Substitutions in a nanobody directed at a VapC ribonuclease

The target was a VapC toxin family PIN domain ribonuclease from Burkholderiales.

Target sequence: MVADSGPLLALFNSADHWHLRVLGWLQANAQATLLTTWPVLTEVCALLTRRVGNAAALDFLRWGQRGGFTLDAPTPQALPDALAQVLQISERFHDLPFDLADASVAQAAARLGLRHGWALRHVLRDGWLS

Starting nanobody, numbered sequentially rather than by an antibody scheme: EVQLVESGGGLVQAGDSLRLSCTASGRTSGVFVVAWFRQAPGKEREFVSVIYILTHTTDYADSVRGRFSISADSAKNTVYLQMNSLKPEDTAVYYCAVVRASEDYDGDYEKYVKHWGQGTQVTVSS

Structure prediction before any mutation:
């Protein structure tokens, strides 16, 4: 499962309508691997610092250290290809609200052979009602 | 799996303060809601307090509201229960617990407990 910024931010905002759904999913799926990317981490930490305070960004990183998520980390040899793929995805979707964090998640999902329901946001939207 | 270890219990006089600690270890990535319960001799276990660790949102049983305070320290992976103005009726074994997140607990937090600690004894003498 690949996590984008939205669900991760919802953990820190009790007023977010996804707050309890994200918590419920994480508690029911504690054995699942939640993969994210450095661009997502940068975006989440920046938004938490601006909206809540630096302590929330540290709590998010500490949660990651406790196994809340793992980071997609291309090898040095794979970095040029990863950057090229992120650029290609960003160019393909340049007319949409599709930022670097979105592109990094899409690149990670494509490289790992993930399909429909690969982002936590999509799983929560589609699967939670059942 | 998650392991919870309580500490800080003991014998105190009425009116004293005491701070309990609950430290989580093991697979703590799914620990978001932590509660304290207590069980006095011959009585049913009752809810004391709960915290949502990431938002620091708290709730208390009416019997302890205003006297007890729950808090979390994410750097130490620890939840605290500060107990002030202790009374003999606060004498009990205190348990920390990991609780499943729910939209509505309907006053029955124990129904949602996933993991219990071993408990720590608090005795308040008159």

All structures and binding changes were computed predictions, not laboratory measurements.

1. Thr55Tyr replaced a CDR2 residue that packed against target Phe12. The variant was predicted to be a much weaker binder than its parent, the starting design, and was discarded. No reliable pose emerged, perhaps because the site could not accommodate an aromatic ring.

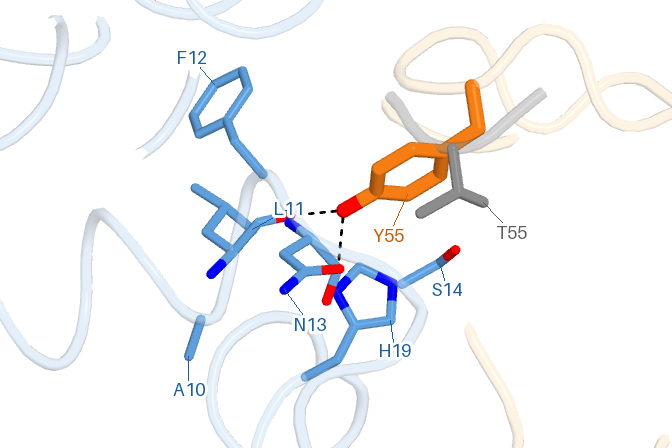
Thr55Tyr near target Phe12 and His19, with the old side chain gray, the new one orange and target residues blue. In every panel, a dashed line is a polar contact in that particular model; a bond that most other predictions lack is treated as absent in the text.

2. Thr55Val was combined with Lys114Leu, which replaced a CDR3 lysine hydrogen-bonded to the backbone of target Gln27. The pair greatly enhanced predicted affinity, and this variant became the parent. Val55 packed against target Phe12, Ser14 and His19, Leu114 only grazed Gln27, and binder Gly30 gained a backbone hydrogen bond to Gln27. Exchanging a hydroxyl for a methyl may have eased burial beside Phe12, although either substitution could have supplied the gain.

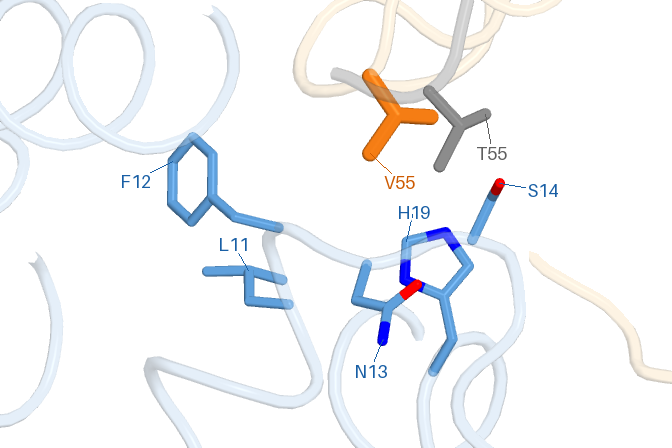
Thr55Val beside target Phe12, Ser14 and His19.

3. Val33Ser altered a CDR1 residue that grazed target Leu23, and Leu54Ser a CDR2 residue resting on target Leu11, Phe12 and Trp63. Introducing both brought a steep decline in predicted binding. The complex could not be modelled with confidence. Serine was probably too small and polar for the hydrophobic patch, though damage at position 33 was also possible.

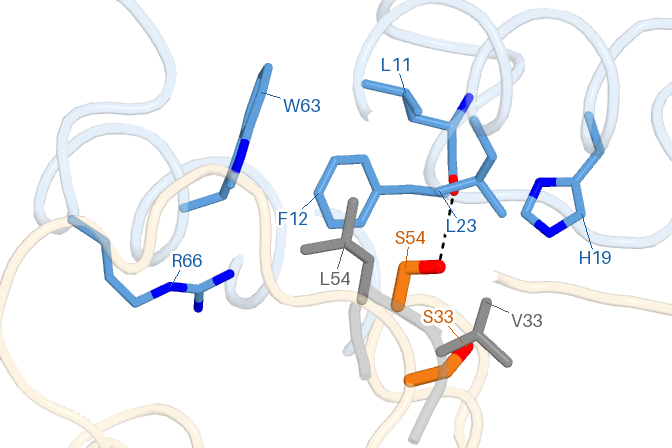
Val33Ser and Leu54Ser with target Leu11, Phe12, Leu23 and Trp63.

4. Arg27Tyr changed a CDR1 residue in light contact with target Gln31. Ala101Gln changed a CDR3 residue that packed on target Leu23 and hydrogen-bonded through its backbone to target Gln27. With both, the binder was expected to bind about as tightly, and the parent was retained. Tyr27 lay against target Gln27 and Ala30, and Gln101 against target Leu20. New CDR1 hydrogen bonds to target Ala30 and Gln31 may have offset those lost to Gln27.

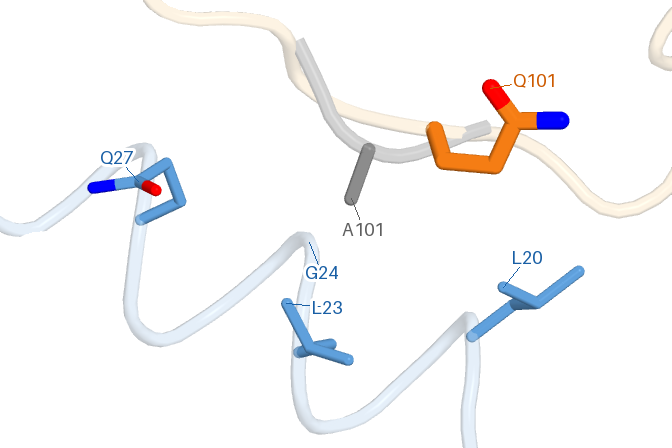
Ala101Gln near target Leu20, Leu23 and Gln27.

5. Phe32Pro removed a CDR1 ring that lay across Leu23, Leu26 and Gln27 on a target helix. Binding was expected to be far weaker than the parent's. No dependable pose was found. Proline would cover less of this largely nonpolar surface and might also distort the loop.

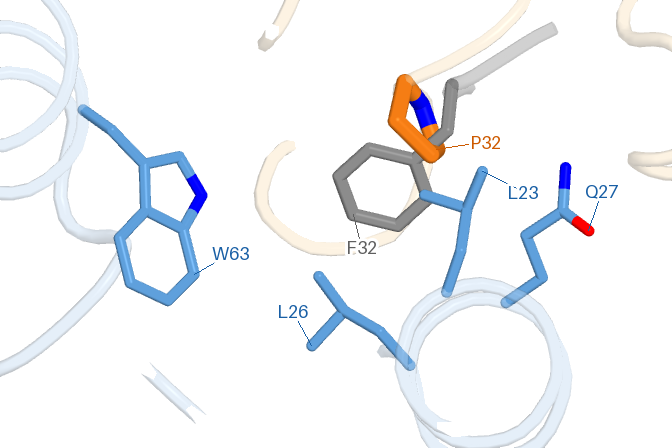
Phe32Pro opposite target Leu23, Leu26 and Gln27.

6. Ser29Lys lengthened a CDR1 residue that touched target Ala30 and hydrogen-bonded to its backbone. The prediction was on par with the parent, which stayed in place. Lys29 added hydrogen bonds to target Ala32 and Trp63 and packed on target Gly67 and Gly68. Losses elsewhere, including the salt bridge from binder Glu103 to target Arg21, may have cancelled these gains.

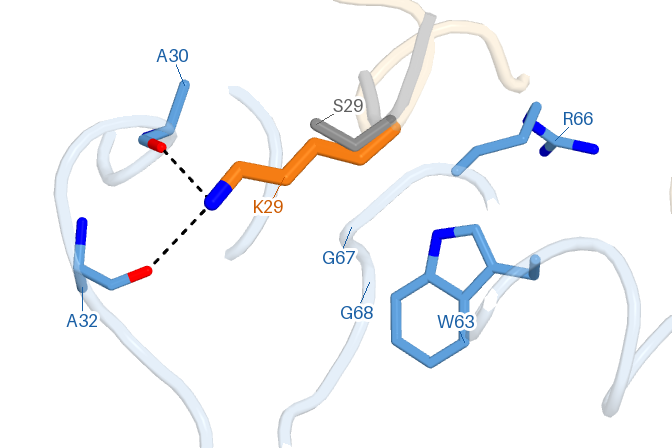
Ser29Lys near target Ala30, Ala32 and Trp63, with the old binder laid onto the new pose.

7. Phe32Arg put a charged side chain in place of the ring on target Leu23, Leu26 and Gln27. This variant was predicted to be a far weaker binder and had no credible pose. Burying a charge against leucines would be costly, and the result, like that for proline, suggested a need for broad hydrophobic contact.

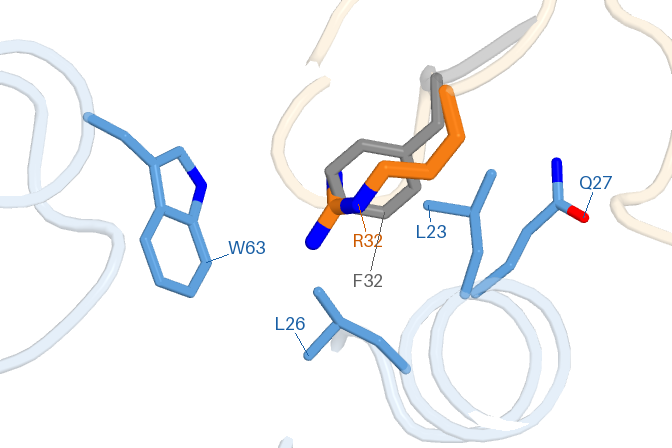
Phe32Arg near target Leu23, Leu26 and Gln27, with the variant laid onto the parent's pose.

8. Val98Ile enlarged a CDR3 residue that brushed target Gln27, while Ala101Ser added a hydroxyl beside target Leu23. The substitutions sharply reduced predicted affinity. Ile98 made no lasting target contact, Ser101 kept alanine's contacts, and binder Gly30 lost its bond to Gln27. Either a polar group beside leucine or a disturbed loop could have been responsible.

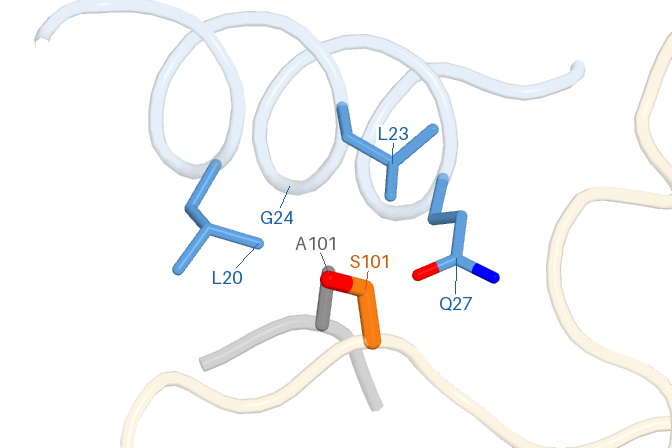
Ala101Ser beside target Leu23 and Gln27.

9. Val33Tyr enlarged the residue at the fringe of target Leu23. Introducing it caused a large decline in predicted binding and left the pose uncertain. Valine's slight contact did not explain this, but it may have supported the neighboring binding loops.

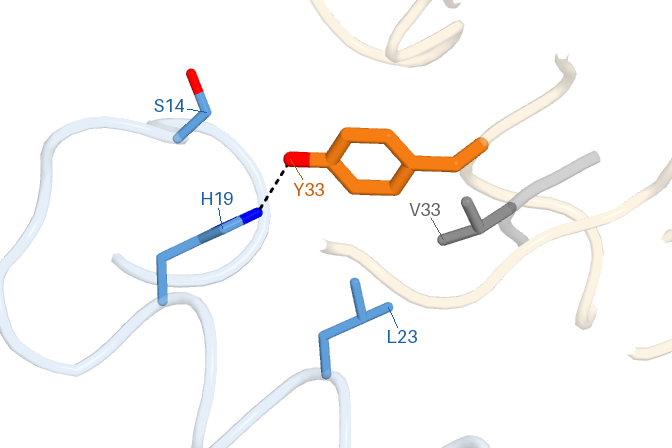
Val33Tyr near target His19 and Leu23.

10. Gly30Tyr replaced the CDR1 glycine whose backbone bonded to target Gln27, and Leu54Trp replaced the leucine on target Leu11, Phe12 and Trp63. With these, the binder was expected to bind less tightly. Tyr30 packed on target Ala30 but lacked the hydrogen bond. Trp54 left Leu11 and spread over target Phe12, Asp59, Arg62, Trp63 and Arg66. Its wider reach, partly over charged residues, apparently did not make up for what the pair had lost.

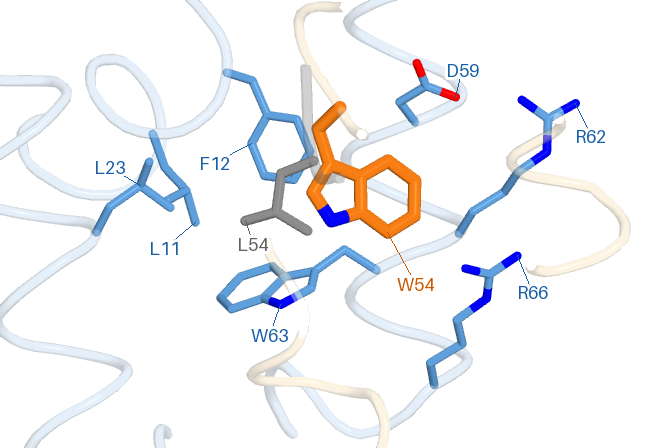
Leu54Trp among target Phe12, Asp59, Arg62, Trp63 and Arg66.

11. Arg27Lys preserved the positive charge of the residue that grazed target Gln31. Binding was expected to be weaker than the parent's. Lys27 hydrogen-bonded to the backbone of target Ala30, while binder Leu54 and Ser74 lost contact with target Trp63 and Arg66, respectively. The same losses had accompanied the neutral Ser29Lys, so the cause remained unclear.

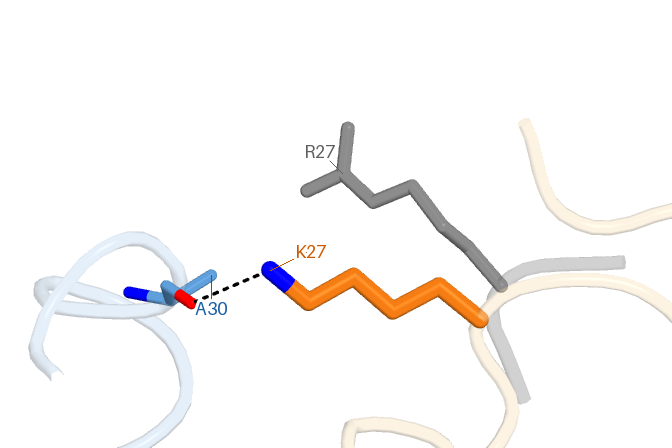
Arg27Lys beside target Ala30, with the old binder laid onto the new pose.

12. Ser102Val and Glu103Ser altered adjacent CDR3 residues. Ser102 had skimmed target Leu20, whereas Glu103 had packed on target Leu20 and Arg21 and formed a salt bridge with the arginine. The prediction was for a poorer binder than the parent. Both new residues only brushed Leu20, so losing glutamate's reach and charge was a plausible cause, though not separable from Ser102Val.

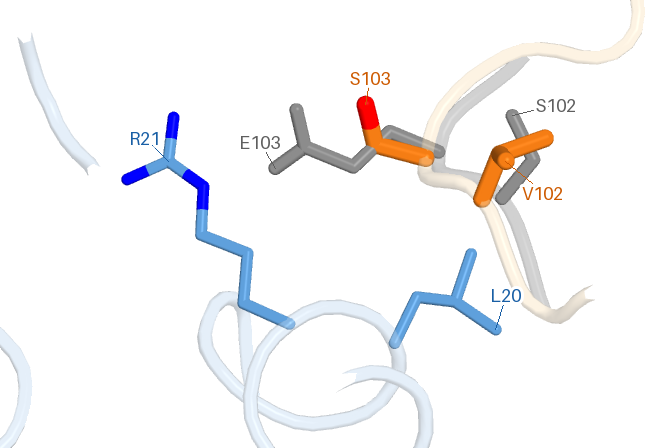
Ser102Val and Glu103Ser near target Leu20 and Arg21.

13. Phe32Gln and Ala101Ser placed polar side chains at two positions that had packed on target Leu23. The variant was predicted to be a much weaker binder, and no convincing complex formed in the model. Both substitutions probably matched the leucine poorly, and loss of the ring fitted the earlier results at position 32.

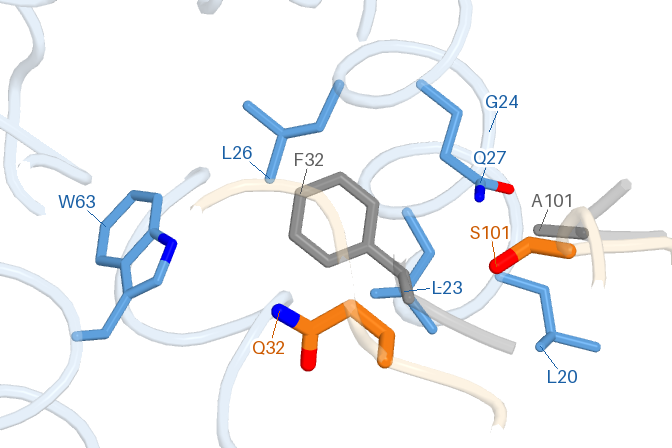
Phe32Gln and Ala101Ser around target Leu23, Leu26 and Gln27.

14. Val55Tyr replaced the valine against target Phe12, Ser14 and His19, and Ala101Thr the alanine against target Leu23. Together they greatly reduced predicted affinity and yielded no reliable pose. Tyrosine at position 55 had already fared badly alone, so crowding there may have sufficed, leaving the effect of Thr101 unknown.

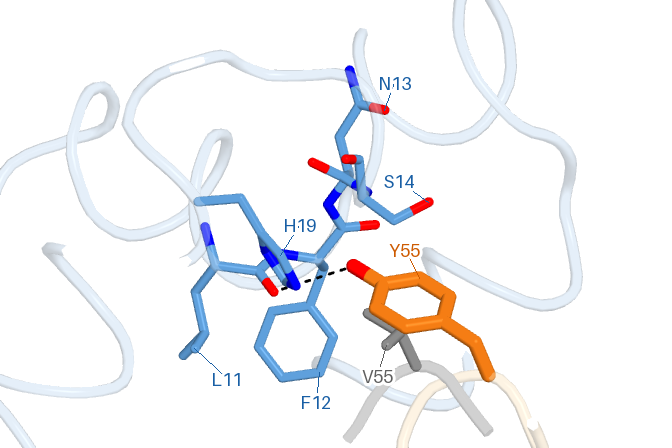
Val55Tyr beside target Phe12, Ser14 and His19.

15. Ser29Ala removed a hydroxyl at target Ala30, and Val55Thr restored the original residue beside target Phe12. Introducing the pair led to a steep fall in predicted binding, with an unresolved pose. This was consistent with a preference for a nonpolar residue at position 55, but the loss of serine's hydrogen bonding could also have contributed.

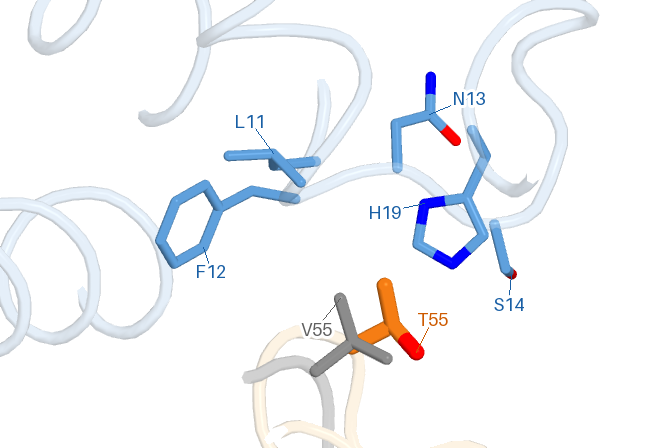
Val55Thr beside target Phe12, Ser14 and His19.

16. Ala101Pro changed the residue bonded through its backbone to target Gln27, and Glu103Asp shortened the partner of target Arg21. The binder was expected to bind far less tightly. Pro101 still packed on target Leu23 but lost the hydrogen bond, plausibly because proline has no backbone NH. Asp103 kept its charge yet seemed too short to hold the target.

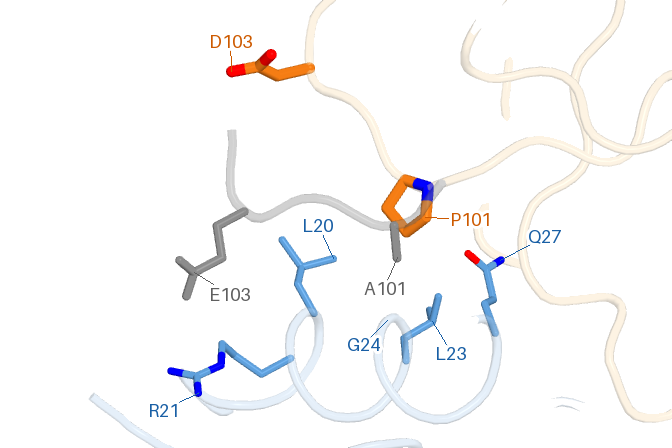
Ala101Pro and Glu103Asp with target Leu20, Arg21, Leu23 and Gln27.

17. Leu114Gln made polar a residue that only grazed target Gln27. Binding was expected to be much weaker than the parent's. Gln114 was equally peripheral, but binder Gly30 lost its bond to Gln27, and other contacts reverted toward the starting arrangement. Leucine may therefore have acted indirectly, perhaps by steadying CDR3.

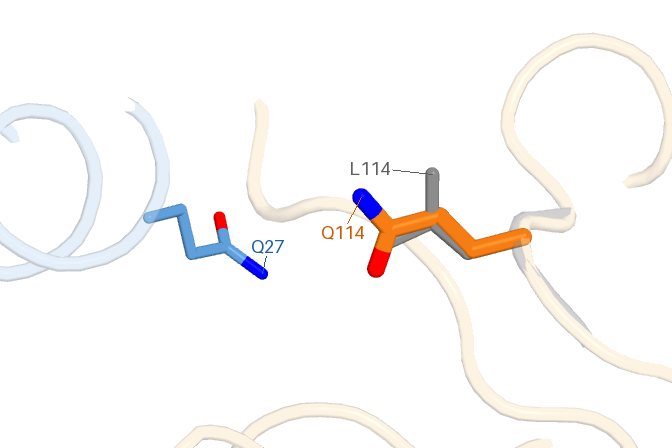
Leu114Gln near target Gln27, with the old binder laid onto the new pose.

18. Ala101Val added two methyl groups to the residue on target Leu23 and Gln27. The prediction was for a better binder, and the substitution was kept. Val101 retained the backbone hydrogen bond to Gln27 and packed on target Leu20, Leu23, Gly24 and Gln27. It probably filled the space left by glycine's missing side chain without adding polarity or sacrificing the backbone NH.

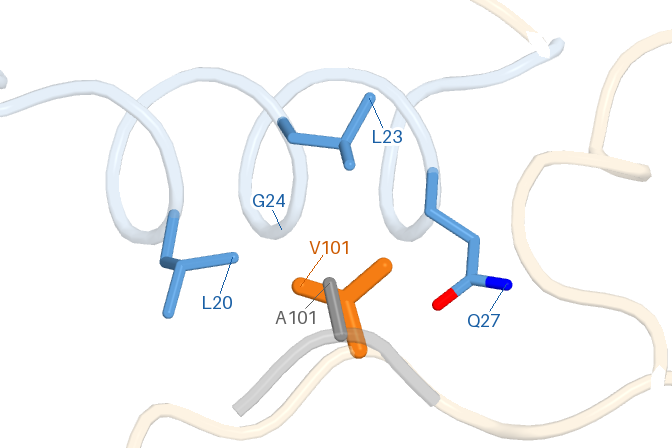
Ala101Val against target Leu20, Leu23, Gly24 and Gln27.

The best design carried Thr55Val, Ala101Val and Lys114Leu. It was predicted to bind far better than the starting nanobody, with a confidently modelled interface.

Final sequence: EVQLVESGGGLVQAGDSLRLSCTASGRTSGVFVVAWFRQAPGKEREFVSVIYILVHTTDYADSVRGRFSISADSAKNTVYLQMNSLKPEDTAVYYCAVVRVSEDYDGDYEKYVLHWGQGTQVTVSS

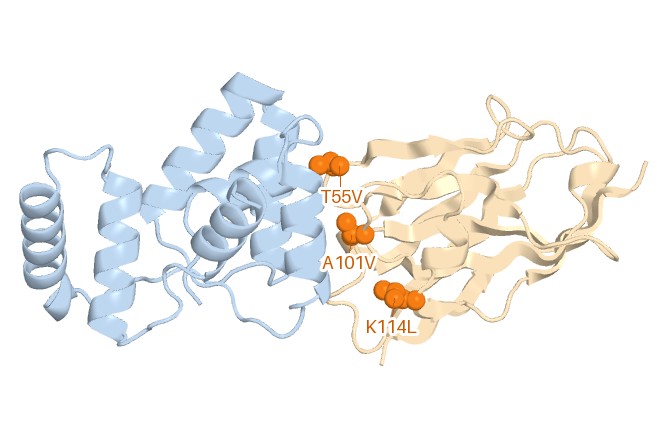
The final complex, with the target pale blue, the binder pale orange and side chains that differ from the start as orange spheres.

The predictions favored nonpolar side chains sized to the target's helical surface: Phe32 across target Leu23 and Leu26, Val101 over target Leu20 and Gly24, Leu54 against target Phe12 and Trp63, and Val55 beside target Phe12 and His19. Polar contacts completed the interface, with the backbones of binder Gly30, Val99 and Val101 bonding to target Gln27, and Glu103 long enough to reach target Arg21. Binder Val33 and Leu114 were best retained despite their scant contact, whereas position 29 accepted lysine without benefit.

The predictions argued against proline or polar residues at binder position 32, tyrosine at 33 or 55, lysine at 27 and glutamine at 114. Less certainly, because these were tested only in pairs, they disfavored replacing Gly30 or Leu54, shortening Glu103, and placing proline or a hydroxyl at 101.